Reading substitutions in a minibinder against a DUF985 protein

The target, a DUF985 domain-containing protein from Lentisphaerota: MEESNAKIIIENLGLRPHPEGGHYRQVFKDSVNVTIEDGTKRFRTALTDIYFLLAKGEKSRFHKVRQTEIWHFYTGAPLMLYDLSEDLQKLEIIELGKGMNFKHTVKANHFQAAVSAGDYTLVGCSVAPGFEFEDFSFLSDDENLIQFVAAKYPNLKYLI

The starting binder, 81 residues long: SAEDERRKRIFRAYMELQRAIRAGEPEARLRELFRKVAELILAYLPPDFRRRLRRDIAAARTFEEELRALNRAHHEDVMGF

The target site combines ring-bearing residues (Pro17, Pro19, Tyr24, Phe131, Phe133, Phe136, Phe138) with charged ones (Arg16, Lys29, Glu132, Glu134, Asp141). The binder meets it with helix 1, helix 4 and its C-terminal loop. All structures here are modeled, and every effect on binding is a prediction, not a measurement. Each step makes one substitution in the parent, the best design so far.

Step 1. What does p.Met79Trp do? The binder's Met79, in helix 4, rests against target Pro19 and Phe133, and its backbone hydrogen-bonds to target Tyr24.

Result: The variant scores below the parent and is set aside. Trp79 keeps those contacts, but binder Arg7 loses its hydrogen bonds and Lys8 leaves target Pro19. The bulky indole may nudge helix 1 out of place.

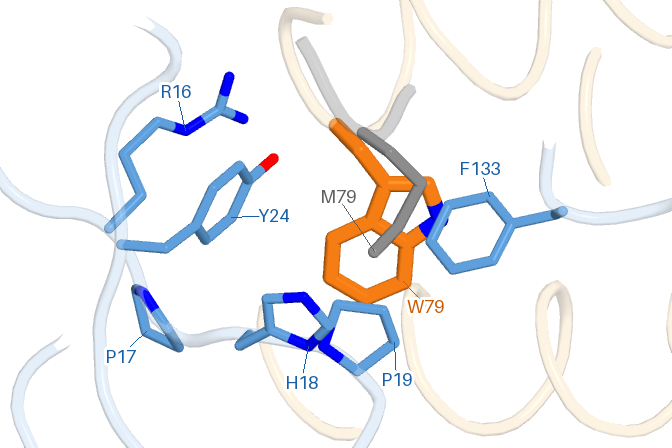
Close-up of p.Met79Trp near target Pro19, Tyr24 and Phe133, with the old side chain gray, the new one orange and target residues blue. Here and below, any dashes link polar atoms that lie close in one sampled model; the text follows the consensus of the predictions, so the two can differ.

Step 2. How does p.Arg19Asn fare? Arg19, in binder helix 1, lies against target Asp141 and forms a salt bridge with it.

Result: Predicted affinity falls sharply, so Arg19 stays. Asn19 still touches Asp141 and hydrogen-bonds to it, while binder Glu3 and Arg7 lose polar contacts. A short, neutral amide is probably a poor replacement for the charge pair.

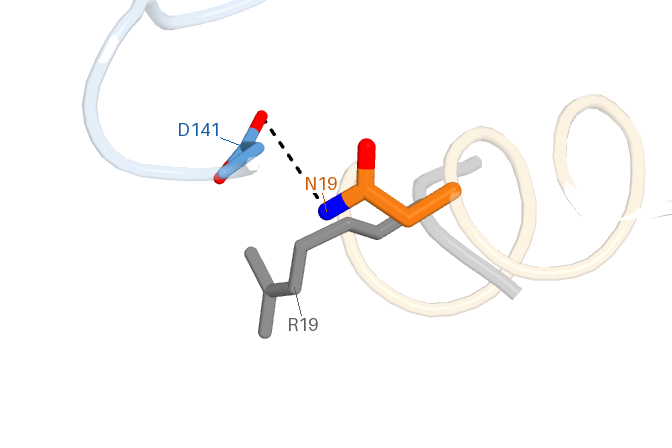
The p.Arg19Asn substitution beside target Asp141.

Step 3. What follows from p.Arg7Lys? The binder's Arg7, in helix 1, lies against target Arg16 despite their like charges, and hydrogen-bonds to target Tyr24 and the Pro17 backbone.

Result: The change is predicted to diminish binding greatly and is dropped. Lys7 only grazes target Pro19, and the salt bridges to target Arg16 and Lys29 disappear. Since the charge is conserved, arginine's reach and flat guanidinium group seem to be what matter.

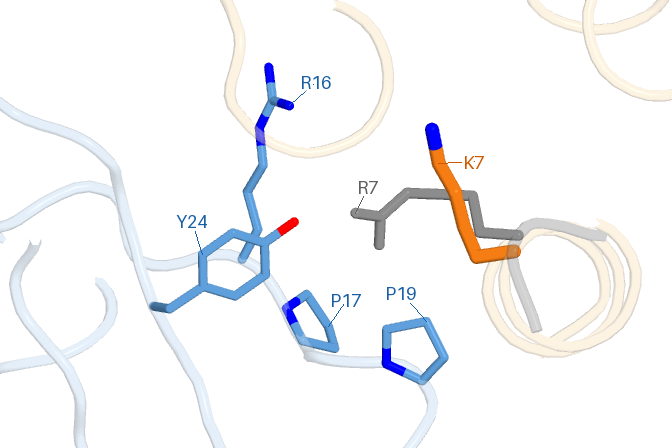
The p.Arg7Lys substitution with target Arg16, Pro17, Pro19 and Tyr24.

Step 4. What happens with p.Asn71Ser? Asn71, in binder helix 4, touches and hydrogen-bonds to target Glu134.

Result: The variant scores level with the parent, which is retained. Ser71 preserves the hydrogen bond without the packing, and binder Tyr14 gains a hydrogen bond to Glu134. A smaller polar group appears to suffice.

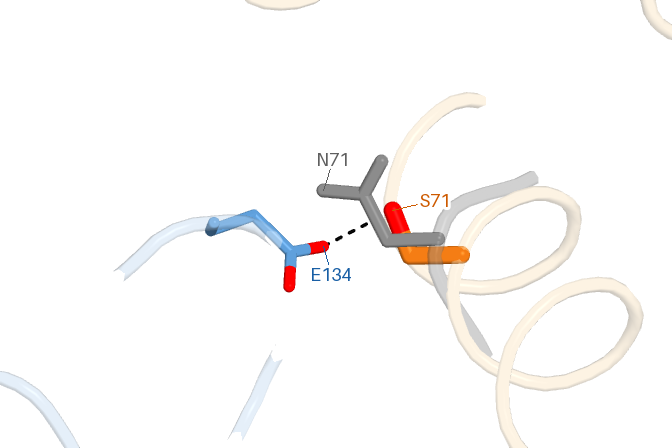
The p.Asn71Ser substitution next to target Glu134.

Step 5. And p.Phe81Ser? The binder's last residue, Phe81, sits in the terminal loop against target Tyr24, Gln26, Ile50, Phe131 and Phe133.

Result: By the model, this variant is far less likely to bind, so Phe81 remains. Ser81 offers only a hydrogen bond to Gln26, and several helix 4 contacts are lost as well. Removing the ring probably leaves a largely hydrophobic patch uncovered.

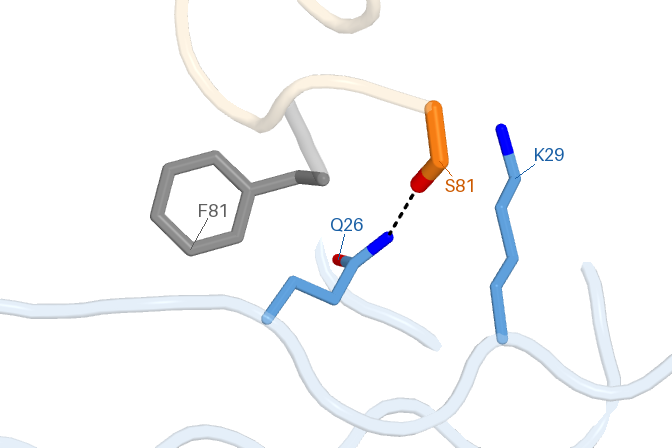
The p.Phe81Ser substitution with target Gln26 and Lys29, the old binder superimposed on the new pose.

Step 6. What is the effect of p.Glu3Gln? Glu3, early in binder helix 1, forms a salt bridge with target Arg16.

Result: Predicted affinity holds about steady, and the parent stands. Gln3 makes no lasting contact, suggesting that the bridge adds little. Binder Arg7 also loses its hydrogen bonds here, so their loss alone may not explain the earlier declines.

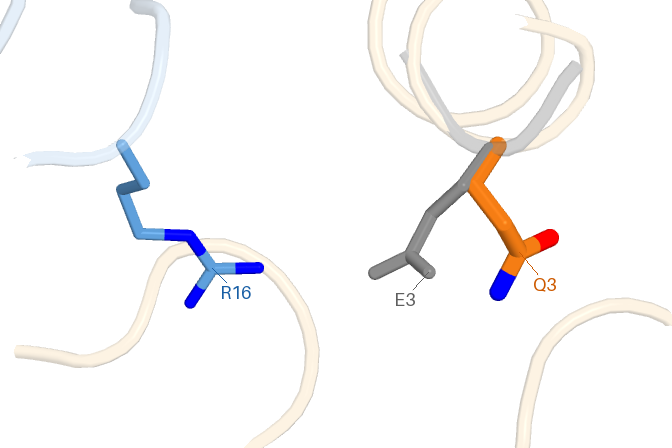
The p.Glu3Gln substitution near target Arg16.

Step 7. Where does p.Gln18Arg lead? The binder's Gln18, in helix 1, only brushes target Glu134.

Result: The variant outperforms the parent in silico and takes its place. Arg18 now lies against Glu134. Its longer, positive side chain plausibly suits this acidic neighbor, although no salt bridge is seen.

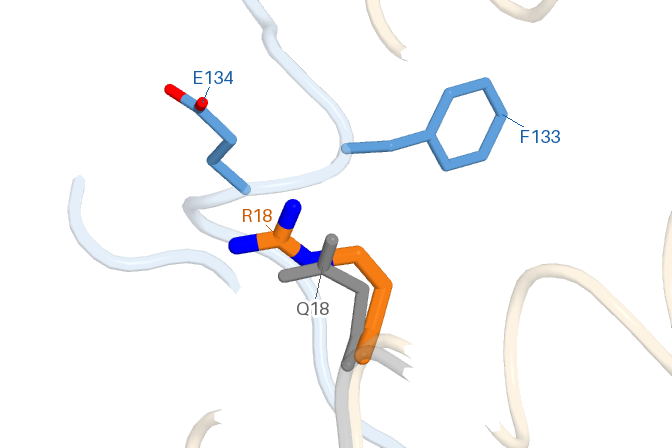
The p.Gln18Arg substitution with target Phe133 and Glu134.

Step 8. What does p.His75Asp bring? His75, in binder helix 4, contacts target Phe131, Glu132 and Phe133, and hydrogen-bonds to the Phe131 backbone.

Result: Predicted affinity rises, and the new parent carries both Arg18 and Asp75. Asp75 still touches Phe133 and now hydrogen-bonds to its backbone, while binder Tyr14 loses touch with that residue. A compact carboxylate accepts backbone hydrogen bonds well, which may outweigh having the like charge of Glu132 nearby.

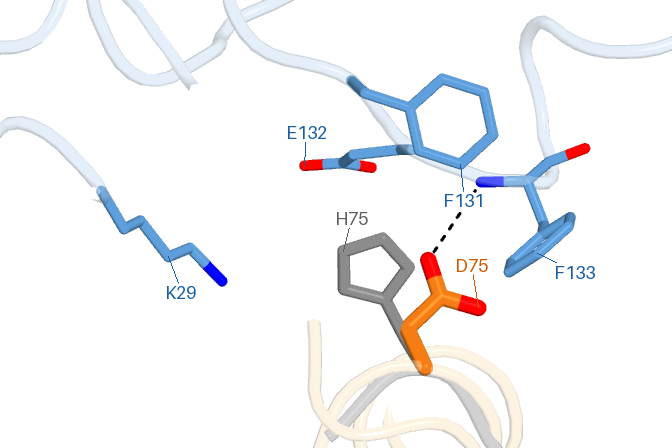
The p.His75Asp substitution among target Lys29, Phe131, Glu132 and Phe133.

Step 9. How does p.Asp75Arg compare? The binder's Asp75 touches target Phe133 and bonds to its backbone, close to target Glu132.

Result: The variant underperforms in silico, so Asp75 is kept. Arg75 lies against Glu132 and Phe133 and forms a salt bridge with Glu132, but it gives up the backbone bond and approaches the positive target Lys29. Those costs apparently exceed the value of the new bridge.

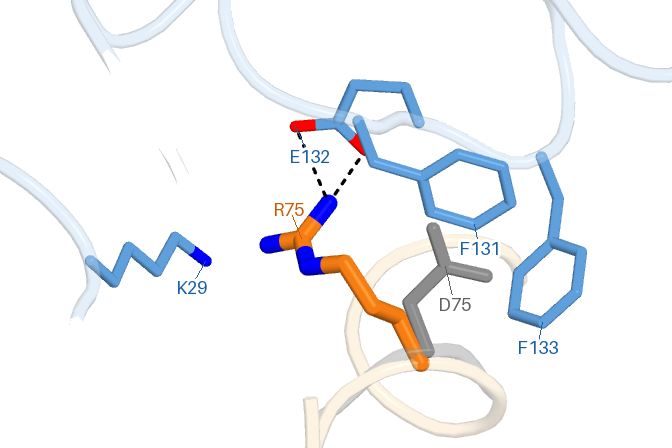
The p.Asp75Arg substitution among target Lys29, Phe131, Glu132 and Phe133.

Step 10. What comes of p.Asp4Glu? Asp4, in binder helix 1, leans on target Pro17.

Result: Predicted binding is essentially unchanged, and Asp4 stays. Glu4 makes the same contact, so either length of acid seems to fit.

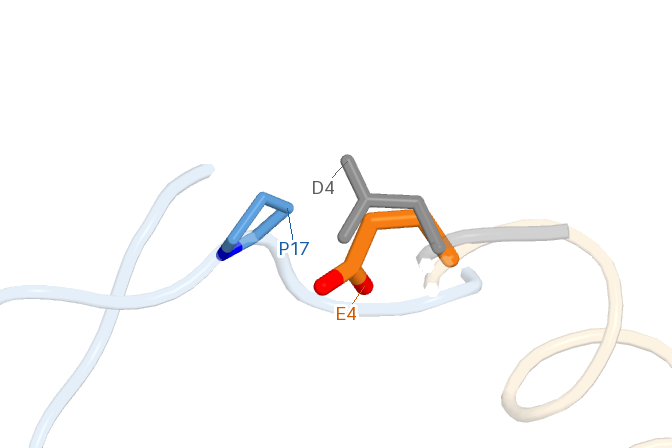
The p.Asp4Glu substitution beside target Pro17.

Step 11. What about p.Glu3Asp? In the present parent, Glu3 of binder helix 1 makes only glancing contact with target Arg16.

Result: The two designs score about alike, and the parent is unchanged. Asp3 engages Arg16 just as faintly. Together with the glutamine variant, this suggests a tolerant position at the edge of the interface.

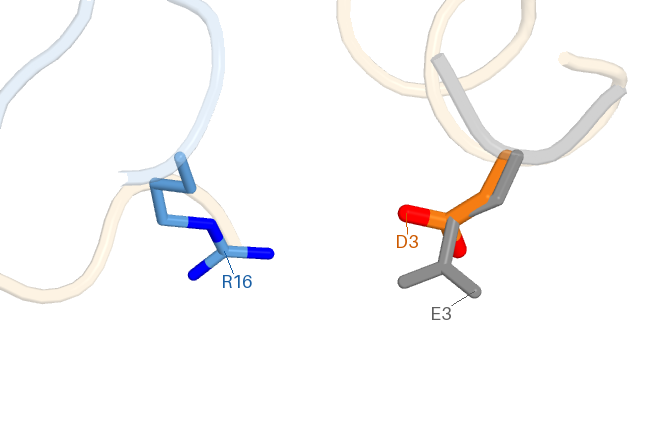
The p.Glu3Asp substitution near target Arg16.

Step 12. How does the model respond to p.Asp48Glu? Asp48, in binder helix 3, has no stable contact with the target.

Result: There is no clear shift in predicted affinity, and the substitution is not adopted. Glu48 likewise stays off the target, which probably explains why.

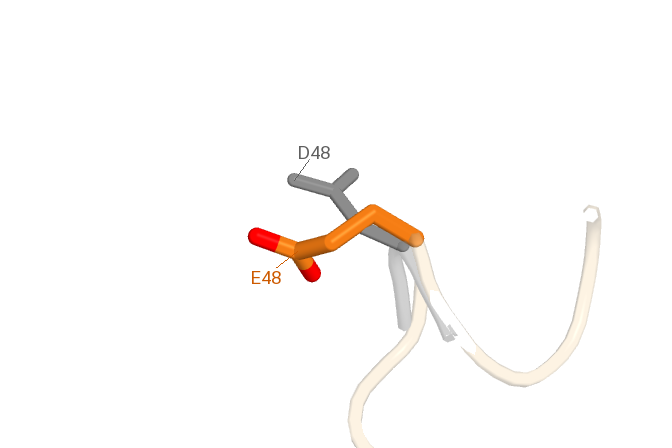
The p.Asp48Glu substitution, with no target residue close enough to draw.

Step 13. What does p.Phe81Tyr do? The binder's terminal Phe81 now nestles against target Tyr24, Gln26, Phe131 and Phe133.

Result: The variant scores on a par with the parent, which keeps Phe81. Tyr81 touches the same residues. Set beside the serine variant, this points to the aromatic ring as the useful feature, with the added hydroxyl merely tolerated.

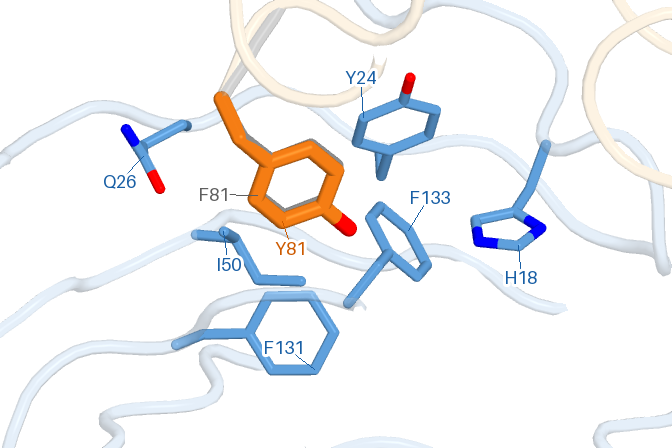
The p.Phe81Tyr substitution with target Tyr24, Gln26, Ile50, Phe131 and Phe133.

Step 14. How does p.Arg22Tyr turn out? Arg22, in binder helix 1, hydrogen-bonds to the backbone of target Phe136, touches Ser137 and forms a salt bridge with Asp141.

Result: The substitution is predicted to diminish binding and is not carried forward. Tyr22 finds no steady partner on the target. A rigid, neutral ring apparently cannot stand in for a flexible cation that reaches both backbone and acid.

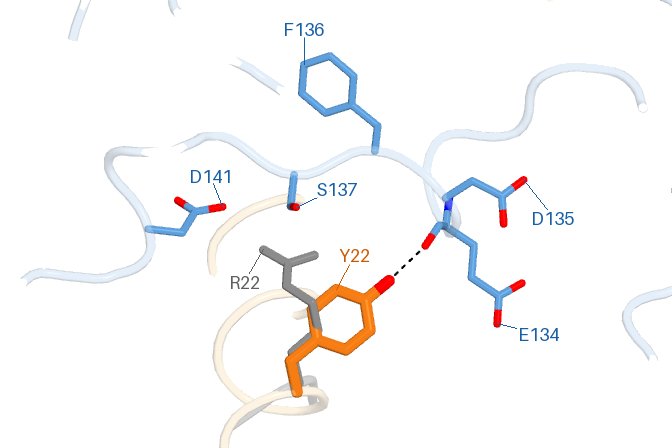
The p.Arg22Tyr substitution with target Phe136, Ser137 and Asp141.

Step 15. What follows from p.Phe11Leu? The binder's Phe11, in helix 1, fits against target His18, Pro19, Glu20, Phe133 and Phe138.

Result: By the model, the variant is less likely to bind, and Phe11 stays. Leu11 reaches only Pro19 and Phe133, and binder Arg22 slips off target Ser137. Leucine is hydrophobic too, but is probably too small to span this surface.

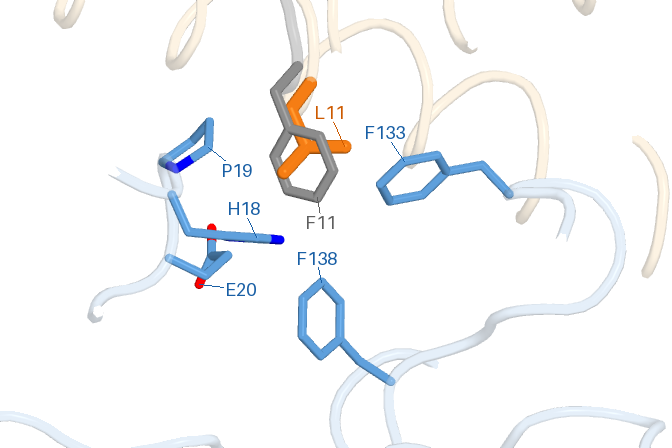
The p.Phe11Leu substitution with target His18, Pro19, Glu20, Phe133 and Phe138.

The best design overall is p.Gln18Arg/p.His75Asp, which scores far above the starting binder and has a confidently predicted interface.

Its sequence: SAEDERRKRIFRAYMELRRAIRAGEPEARLRELFRKVAELILAYLPPDFRRRLRRDIAAARTFEEELRALNRAHDEDVMGF

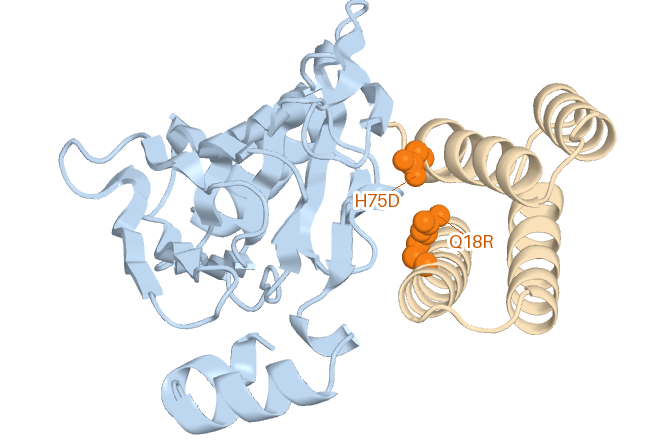
The whole final complex, with the target pale blue, the binder pale orange and the side chains that differ from the start as orange spheres.

What does this target want from a binder? The predictions favor aromatic rings on its hydrophobic surface: phenylalanine at binder position 11, spanning target Pro19, Phe133 and Phe138, and phenylalanine or tyrosine at 81, against target Tyr24, Phe131 and Phe133. Between them, methionine is preferred to tryptophan at 79. The predictions also favor arginines along helix 1, with Arg7 by target Pro17 and Tyr24, Arg18 against target Glu134, and Arg19 and Arg22 paired with target Asp141. At binder position 75 they favor aspartate, a short acceptor for the target Phe133 backbone, over histidine or arginine.

Binder positions 3, 4, 48 and 71 tolerate the conservative changes tried. The models argue against shrinking the aromatic anchors, replacing Arg19 or Arg22 with neutral residues, treating lysine as equivalent to Arg7, or trading the backbone hydrogen bond at 75 for a salt bridge.